# Reshaping a minibinder against a DprA winged helix domain

A long, positively charged arginine projected from a helix at this binding site, a few positions from two greasy isoleucines. The target was a DprA winged helix domain-containing protein from Breoghania sp. L-A4. All structures and binding effects described here were computed, not measured.

Target: MRPRILTDQRAPRRALERNATSVLAGLADLYAAHPGGITAAVLIAAHGLHLRSASIVLIELVVSRQVAFHATPQGYVTAVWPLDALPPMGADERTLLRLVATEVRAGPVSIDRLATVSAVSRSVTAVLASRLAVKGVLSLVETRSGRTVQITERYRDAR

Starting binder: MEKEIEEILKKIFGDYEVAAVFQNGREFVVFVIKDDKLYDVFIIKDPDGNPDLAEYEVEEYDPNQ

Structure prediction before any mutation:
């Protein structure tokens, strides 16, 4: 079977640049409305773009290092967010992140210290810290005195 | 990935790697890596799922264009 060649399937370069600029300018508000992440469908609905235009805009933003993707193992893009924005997180994770940000001003802080200051069990604190580490927000380091946390470089200045 | 989309991509590229997939209904945009090049593949699936009746267009993605 020979593929059909659809005429003019790509927006003109000038229109692509306008669409990318518009998407980037509204991205923080769009992300706030969609804390699980932004998909091509969300961009189609918000900006009046059809699928090919939306996907090309998103790839341009990734290539220019203005957004990041989360995708399934099969490659389906499920979430897009601006770089340096915090990933989606629950209230308990946000509370822990604020505590870490306060405590790490004097250096890396232990899970035991965080649990003591917050009056939350050590095991719950460790689970929340691990969830934030999987999301790339915290790094966890094993030391002789226990597990410590820091905010990753990616999010150090976004707080 | 749906078998119909995999059959189409294998027919076009043989061996390939998927960089990203975007979907809206029967429409797909697949970014494919082949021989260190990136392609956008726009696919409209057949309503009955027949990969031989799907419509598609392939273009090389060139960020310097």

The 65-residue binder began with its first strand hydrogen-bonded to the backbone of the target's Gly75–Val77 loop. Its Phe22 and Phe31 lay against the helix bearing Ile56 and Ile59, while three acidic side chains paired with the target's Arg10 or Arg52. Mutated residues below always belong to the binder, and the residues they contact belong to the target. Each variant was compared with the working design, the best so far.

## Val21 to Ala, Glu27 to Leu, Phe42 to Ile

This variant was a poorer predicted binder, with no reliable placement on the target. Val21 had rested on Gly75 and Tyr76, Phe42 on Leu6 and Arg52, and Glu27 had grazed Leu51. Shrinking two hydrophobic side chains may have removed needed support.

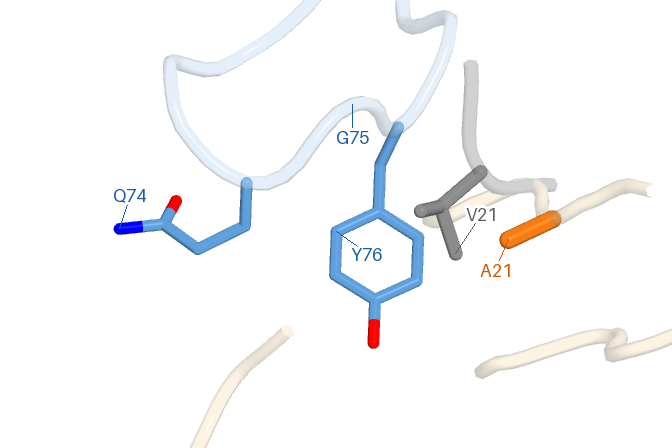
Val21 to Ala beside target Gln74, Gly75 and Tyr76, with the old side chain gray, the new orange and the target blue. The close-ups each come from a single predicted structure, whose polar contacts are dashed; the text follows the consensus of the predictions, so the two can differ.

## Leu38 to Met, Tyr56 to Met

Predicted affinity rose sharply, and this became the working design. Met38 brushed Ile59, where leucine had made no lasting contact, while Met56 gave up tyrosine's contacts with Met1 and Pro3. Elsewhere, the binder's Tyr61 gained packing against Ile56. These small differences did not explain so large a gain.

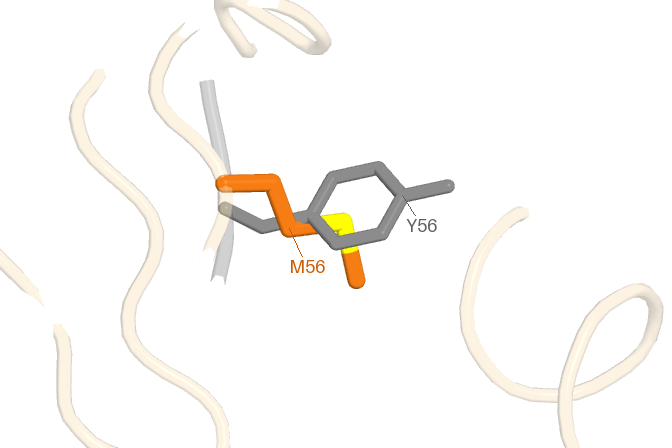
Tyr56 to Met, with no target residue close enough to draw.

## Phe31 to Met, Asn64 to Lys

These mutations gave a much poorer predicted binder that lacked a dependable pose. Phe31 had covered Ser55, Ile56 and Ile59, whereas Asn64 had no stable contact. Flexible methionine may have replaced the flat ring badly.

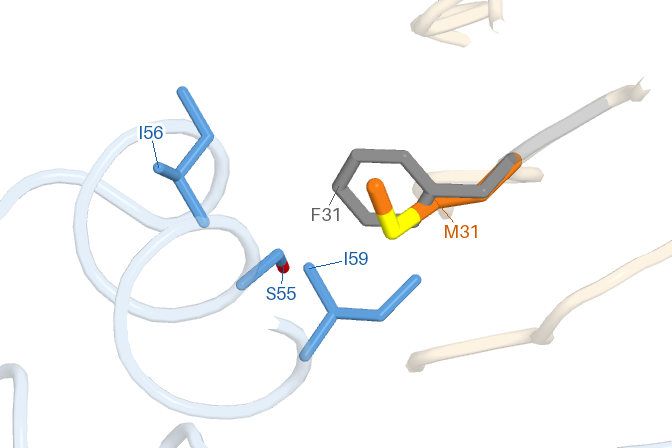
Phe31 to Met near target Ser55, Ile56 and Ile59.

## Ala20 to Lys, Asp40 to Gln, Glu59 to Trp

Predicted affinity fell steeply, and no convincing complex emerged. Asp40 and Glu59 had both formed salt bridges with Arg52, which neutral replacements cannot do. Lysine also brought bulk and charge to a position beside Ile59 and Val77.

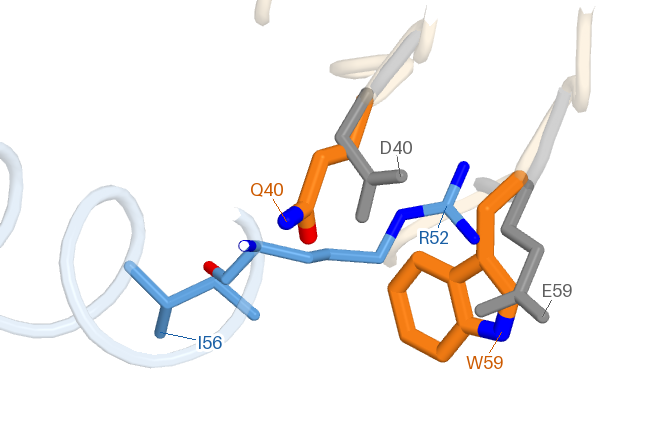
Glu59 to Trp and Asp40 to Gln near target Arg52 and Ile56.

## Glu2 to Gln, Ala20 to Ile

The result was a far poorer predicted binder, its placement uncertain. Glu2 had only skimmed Tyr76, and Ala20 had lightly touched Ile59, Gly75 and Val77. Both larger residues tried at position 20 accompanied a lost pose, suggesting limited room.

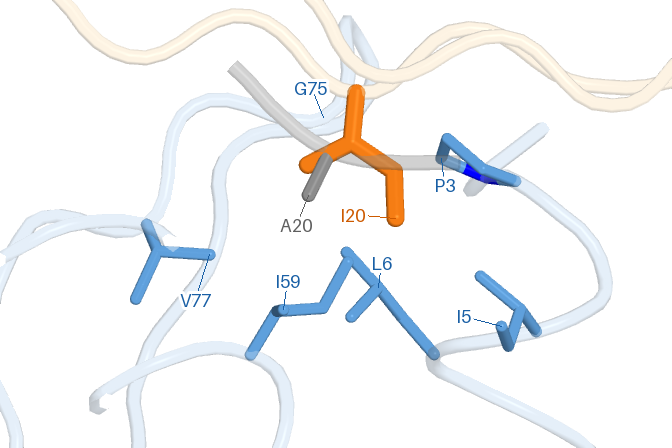
Ala20 to Ile among target Pro3, Ile5, Leu6, Ile59, Gly75 and Val77.

## Glu57 to Asp, Asn64 to Lys

Predicted affinity fell. The shorter Asp57 kept the salt bridge to Arg52 and also packed against it, so lost pairing was not the explanation. Lys64 grazed Arg13, perhaps bringing like charges too close.

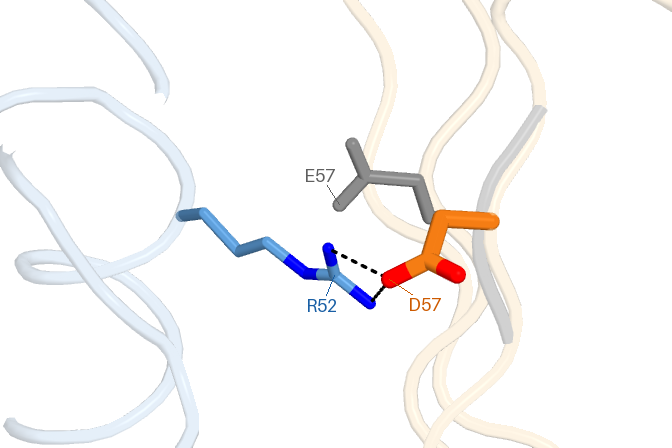
Glu57 to Asp beside target Arg52.

## Val18 to Ile, Val21 to His, Phe22 to Met

This was a much poorer predicted binder, without a trustworthy pose. Val18 had brushed Gln74, Val21 had paired with the target loop, and Phe22 had contacted Ser55, Leu58, Ile59 and Val77. Changing all three may have unsettled the first strand.

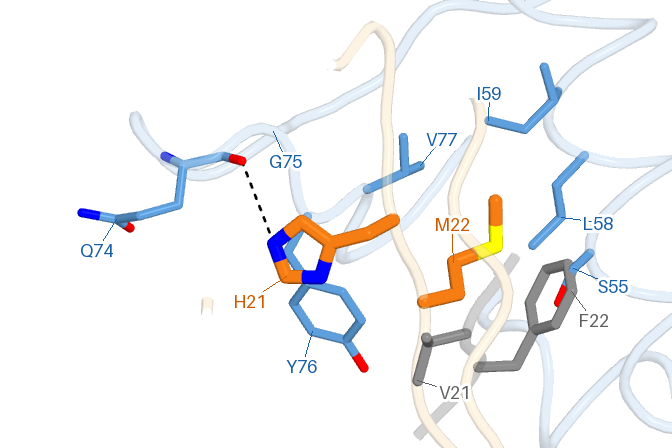
Phe22 to Met and Val21 to His near target Ser55, Leu58, Ile59 and Gln74–Val77.

## Ala19 to Val, Val21 to Phe, Val29 to Tyr

A large fall in predicted affinity followed, and docking became unreliable. Ala19 had made no regular contact, but Val21 had sat against the loop and Val29 against Leu51, Arg52 and Ser55. Aromatic rings may have crowded those spaces.

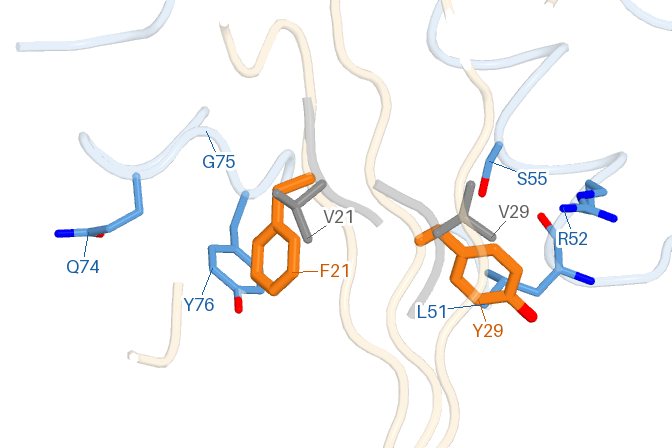
Val21 to Phe and Val29 to Tyr near target Leu51, Arg52, Ser55 and Gln74–Tyr76.

## Val21 to Leu, Phe42 to Val

The pair made a far poorer predicted binder with no settled pose. Phe42 had packed against Arg52, and valine offers less reach. Leucine lacks valine's branch at the beta carbon, a feature that favors strands and may have supported pairing with the loop.

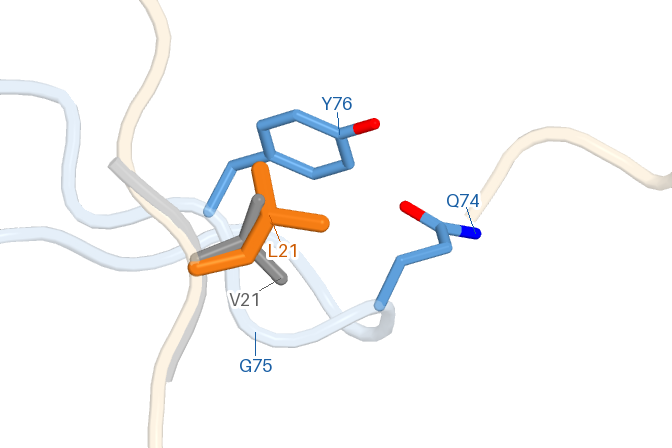
Val21 to Leu beside target Gln74, Gly75 and Tyr76.

## Val21 to Ile, Leu53 to Asp

Predicted affinity dropped sharply, and the binder shifted. Beta-branched Ile21 preserved valine's packing and its backbone hydrogen bonds to Gly75 and Val77, while neither residue at position 53 held a contact. The binder gained packing on Leu6 and Arg10, but its Tyr61 left Ile56. The cause of the drop remained unclear.

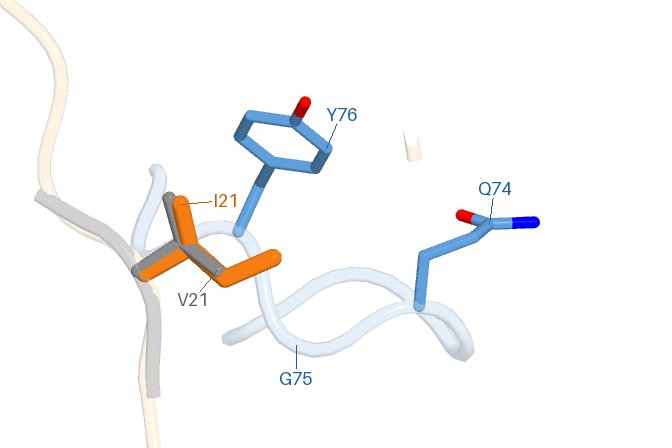
Val21 to Ile beside target Gln74, Gly75 and Tyr76.

## Asp40 to Glu, Val58 to Ile, Pro63 to Phe

This variant moved on the target and was a much poorer predicted binder. Glu40 retained the Arg52 salt bridge and reached Ile56, which the binder's Tyr61 lost. Ile58 gave up a faint contact with Arg52, and Phe63 newly grazed Val63. A carboxylate may have suited the hydrophobic Ile56 poorly.

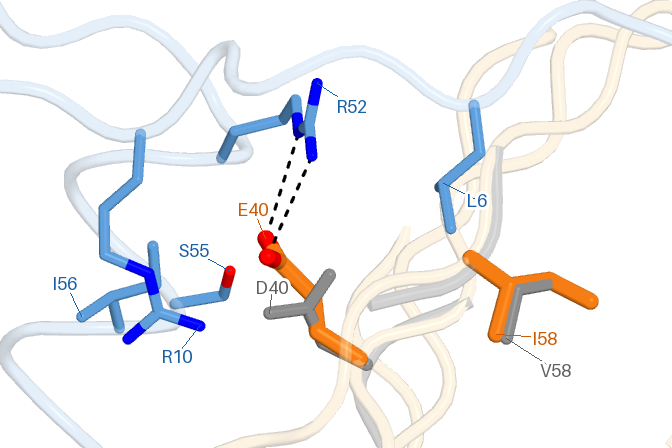
Asp40 to Glu and Val58 to Ile near target Leu6, Arg10, Arg52, Ser55 and Ile56.

## Asp40 to Glu, Glu59 to Tyr

Predicted affinity declined. Glu40 again contacted Arg52 and Ile56, while Tyr59 traded a salt bridge with Arg52 for packing on Leu6, Asp8 and Arg52. The binder's Val58 and Glu60 also gained backbone hydrogen bonds to Leu6, so added contacts did not guarantee improvement.

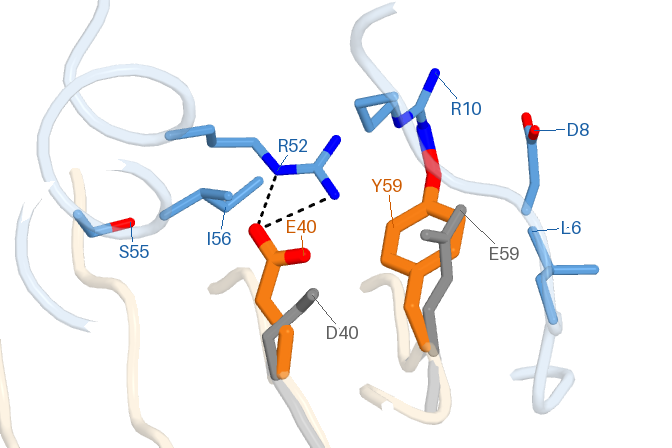
Glu59 to Tyr and Asp40 to Glu near target Leu6, Asp8, Arg10, Arg52, Ser55 and Ile56.

## Glu17 to Asp, Asn64 to Gln

These conservative mutations produced a far poorer predicted binder. Neither position had held a contact before, and afterward Gln64 merely brushed Arg13. The binder's Tyr61 lost Ile56, but that offered little explanation for such a drop.

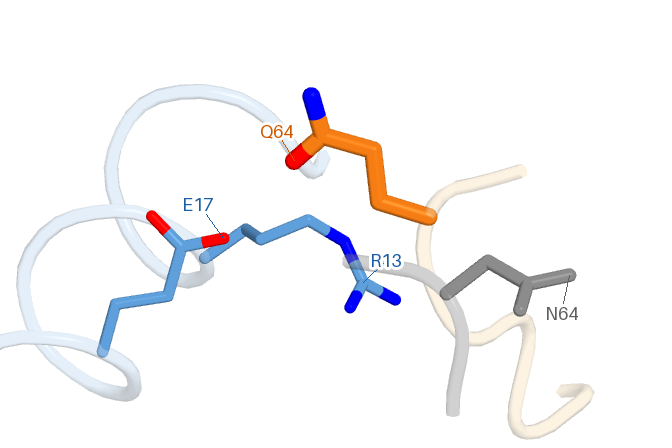
Asn64 to Gln near the target's Arg13 and Glu17.

## Val21 to Ile, Phe22 to Leu, Asp40 to Phe

Predicted affinity fell a long way, leaving no credible pose. The mutations altered the loop contact at position 21, removed the ring lying against Leu58 and Ile59, and eliminated an acidic partner of Arg52. Their effects could not be separated.

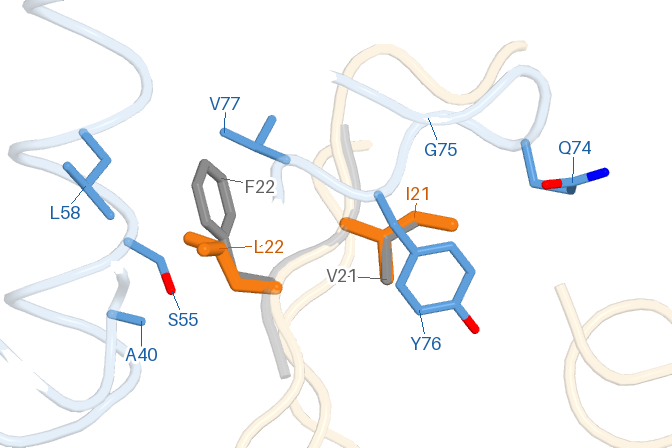
Phe22 to Leu and Val21 to Ile near target Ala40, Ser55, Leu58 and Gln74–Val77.

## Val21 to Ile, Asp40 to Phe, Met56 to Tyr

This combination was a better predicted binder and became the working design. In a shifted pose, Ile21 kept the loop contacts, and the restored Tyr56 regained Met1 and Pro3. Phe40 exchanged the Arg52 salt bridge for packing on Ile56 and Ile59, plausibly a good match between ring and hydrophobic surface. The binder's Phe42 also reached Ile56 as its Phe31 withdrew.

The previous variant shared Ile21 and Phe40, so their value apparently depended on position 22, position 56 or both.

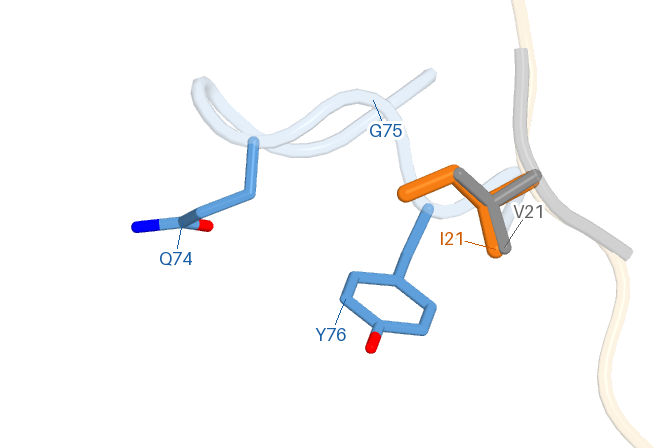
Val21 to Ile beside target Gln74, Gly75 and Tyr76.

## Phe22 to Val, Leu53 to Pro

Predicted affinity rose, and both mutations entered the working design. Val22 kept Ser55 and Ile59 but released Leu58 and Val77, while Pro53 lost leucine's slight contact with Met1. The binder shifted again, with its Ala20 packing on Ile59, Gln23 on Tyr76, and Asn24 hydrogen-bonding to Ser55. Its Glu59 no longer paired with Arg52. The smaller valine may have let the first strand settle closer, although proline could also have contributed.

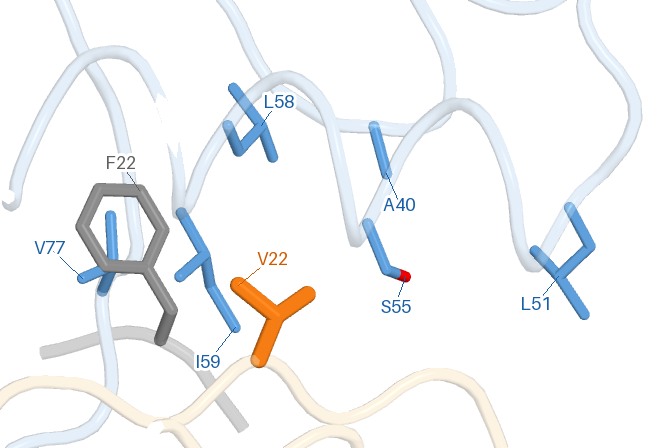
Phe22 to Val near target Ala40, Leu51, Ser55, Leu58, Ile59 and Val77.

## The final design

That last variant was the best overall, a far better predicted binder than the start, with a confidently modelled interface. It differed from the start by Val21 to Ile, Phe22 to Val, Leu38 to Met, Asp40 to Phe and Leu53 to Pro.

Final binder: MEKEIEEILKKIFGDYEVAAIVQNGREFVVFVIKDDKMYFVFIIKDPDGNPDPAEYEVEEYDPNQ

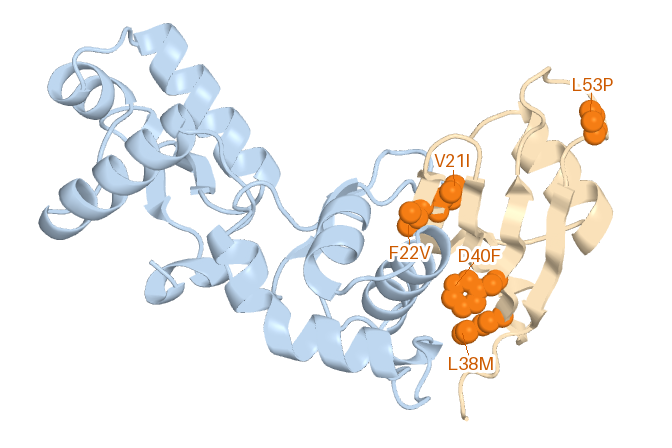
The final complex, with the target pale blue, the binder pale orange and the changed side chains as orange spheres.

## What this target wants from a binder

The predictions favored a strand paired with the target's Gly75–Val77 loop, with beta-branched Val or Ile at binder position 21 against Tyr76. They also favored hydrophobic cover across the target's Ile56 and Ile59, supplied by small residues at binder positions 20, 22 and 29 and phenylalanines at 31, 40 and 42. The binder's Met38 ended against the target's Pro12.

Polar partners completed the modelled interface. The binder's Asn24 hydrogen-bonded to the target's Ser55, its Glu27 and Glu57 paired with Arg52, and its Glu17 paired with Arg10.

The predictions disfavored variants with bulk at binder positions 20 or 29, residues lacking a beta branch at 21, or lost rings at 31 or 42. Every variant combined mutations, so these preferences remained inferences, and the mixed outcomes at positions 21, 22 and 40 showed how much the surrounding sequence could matter.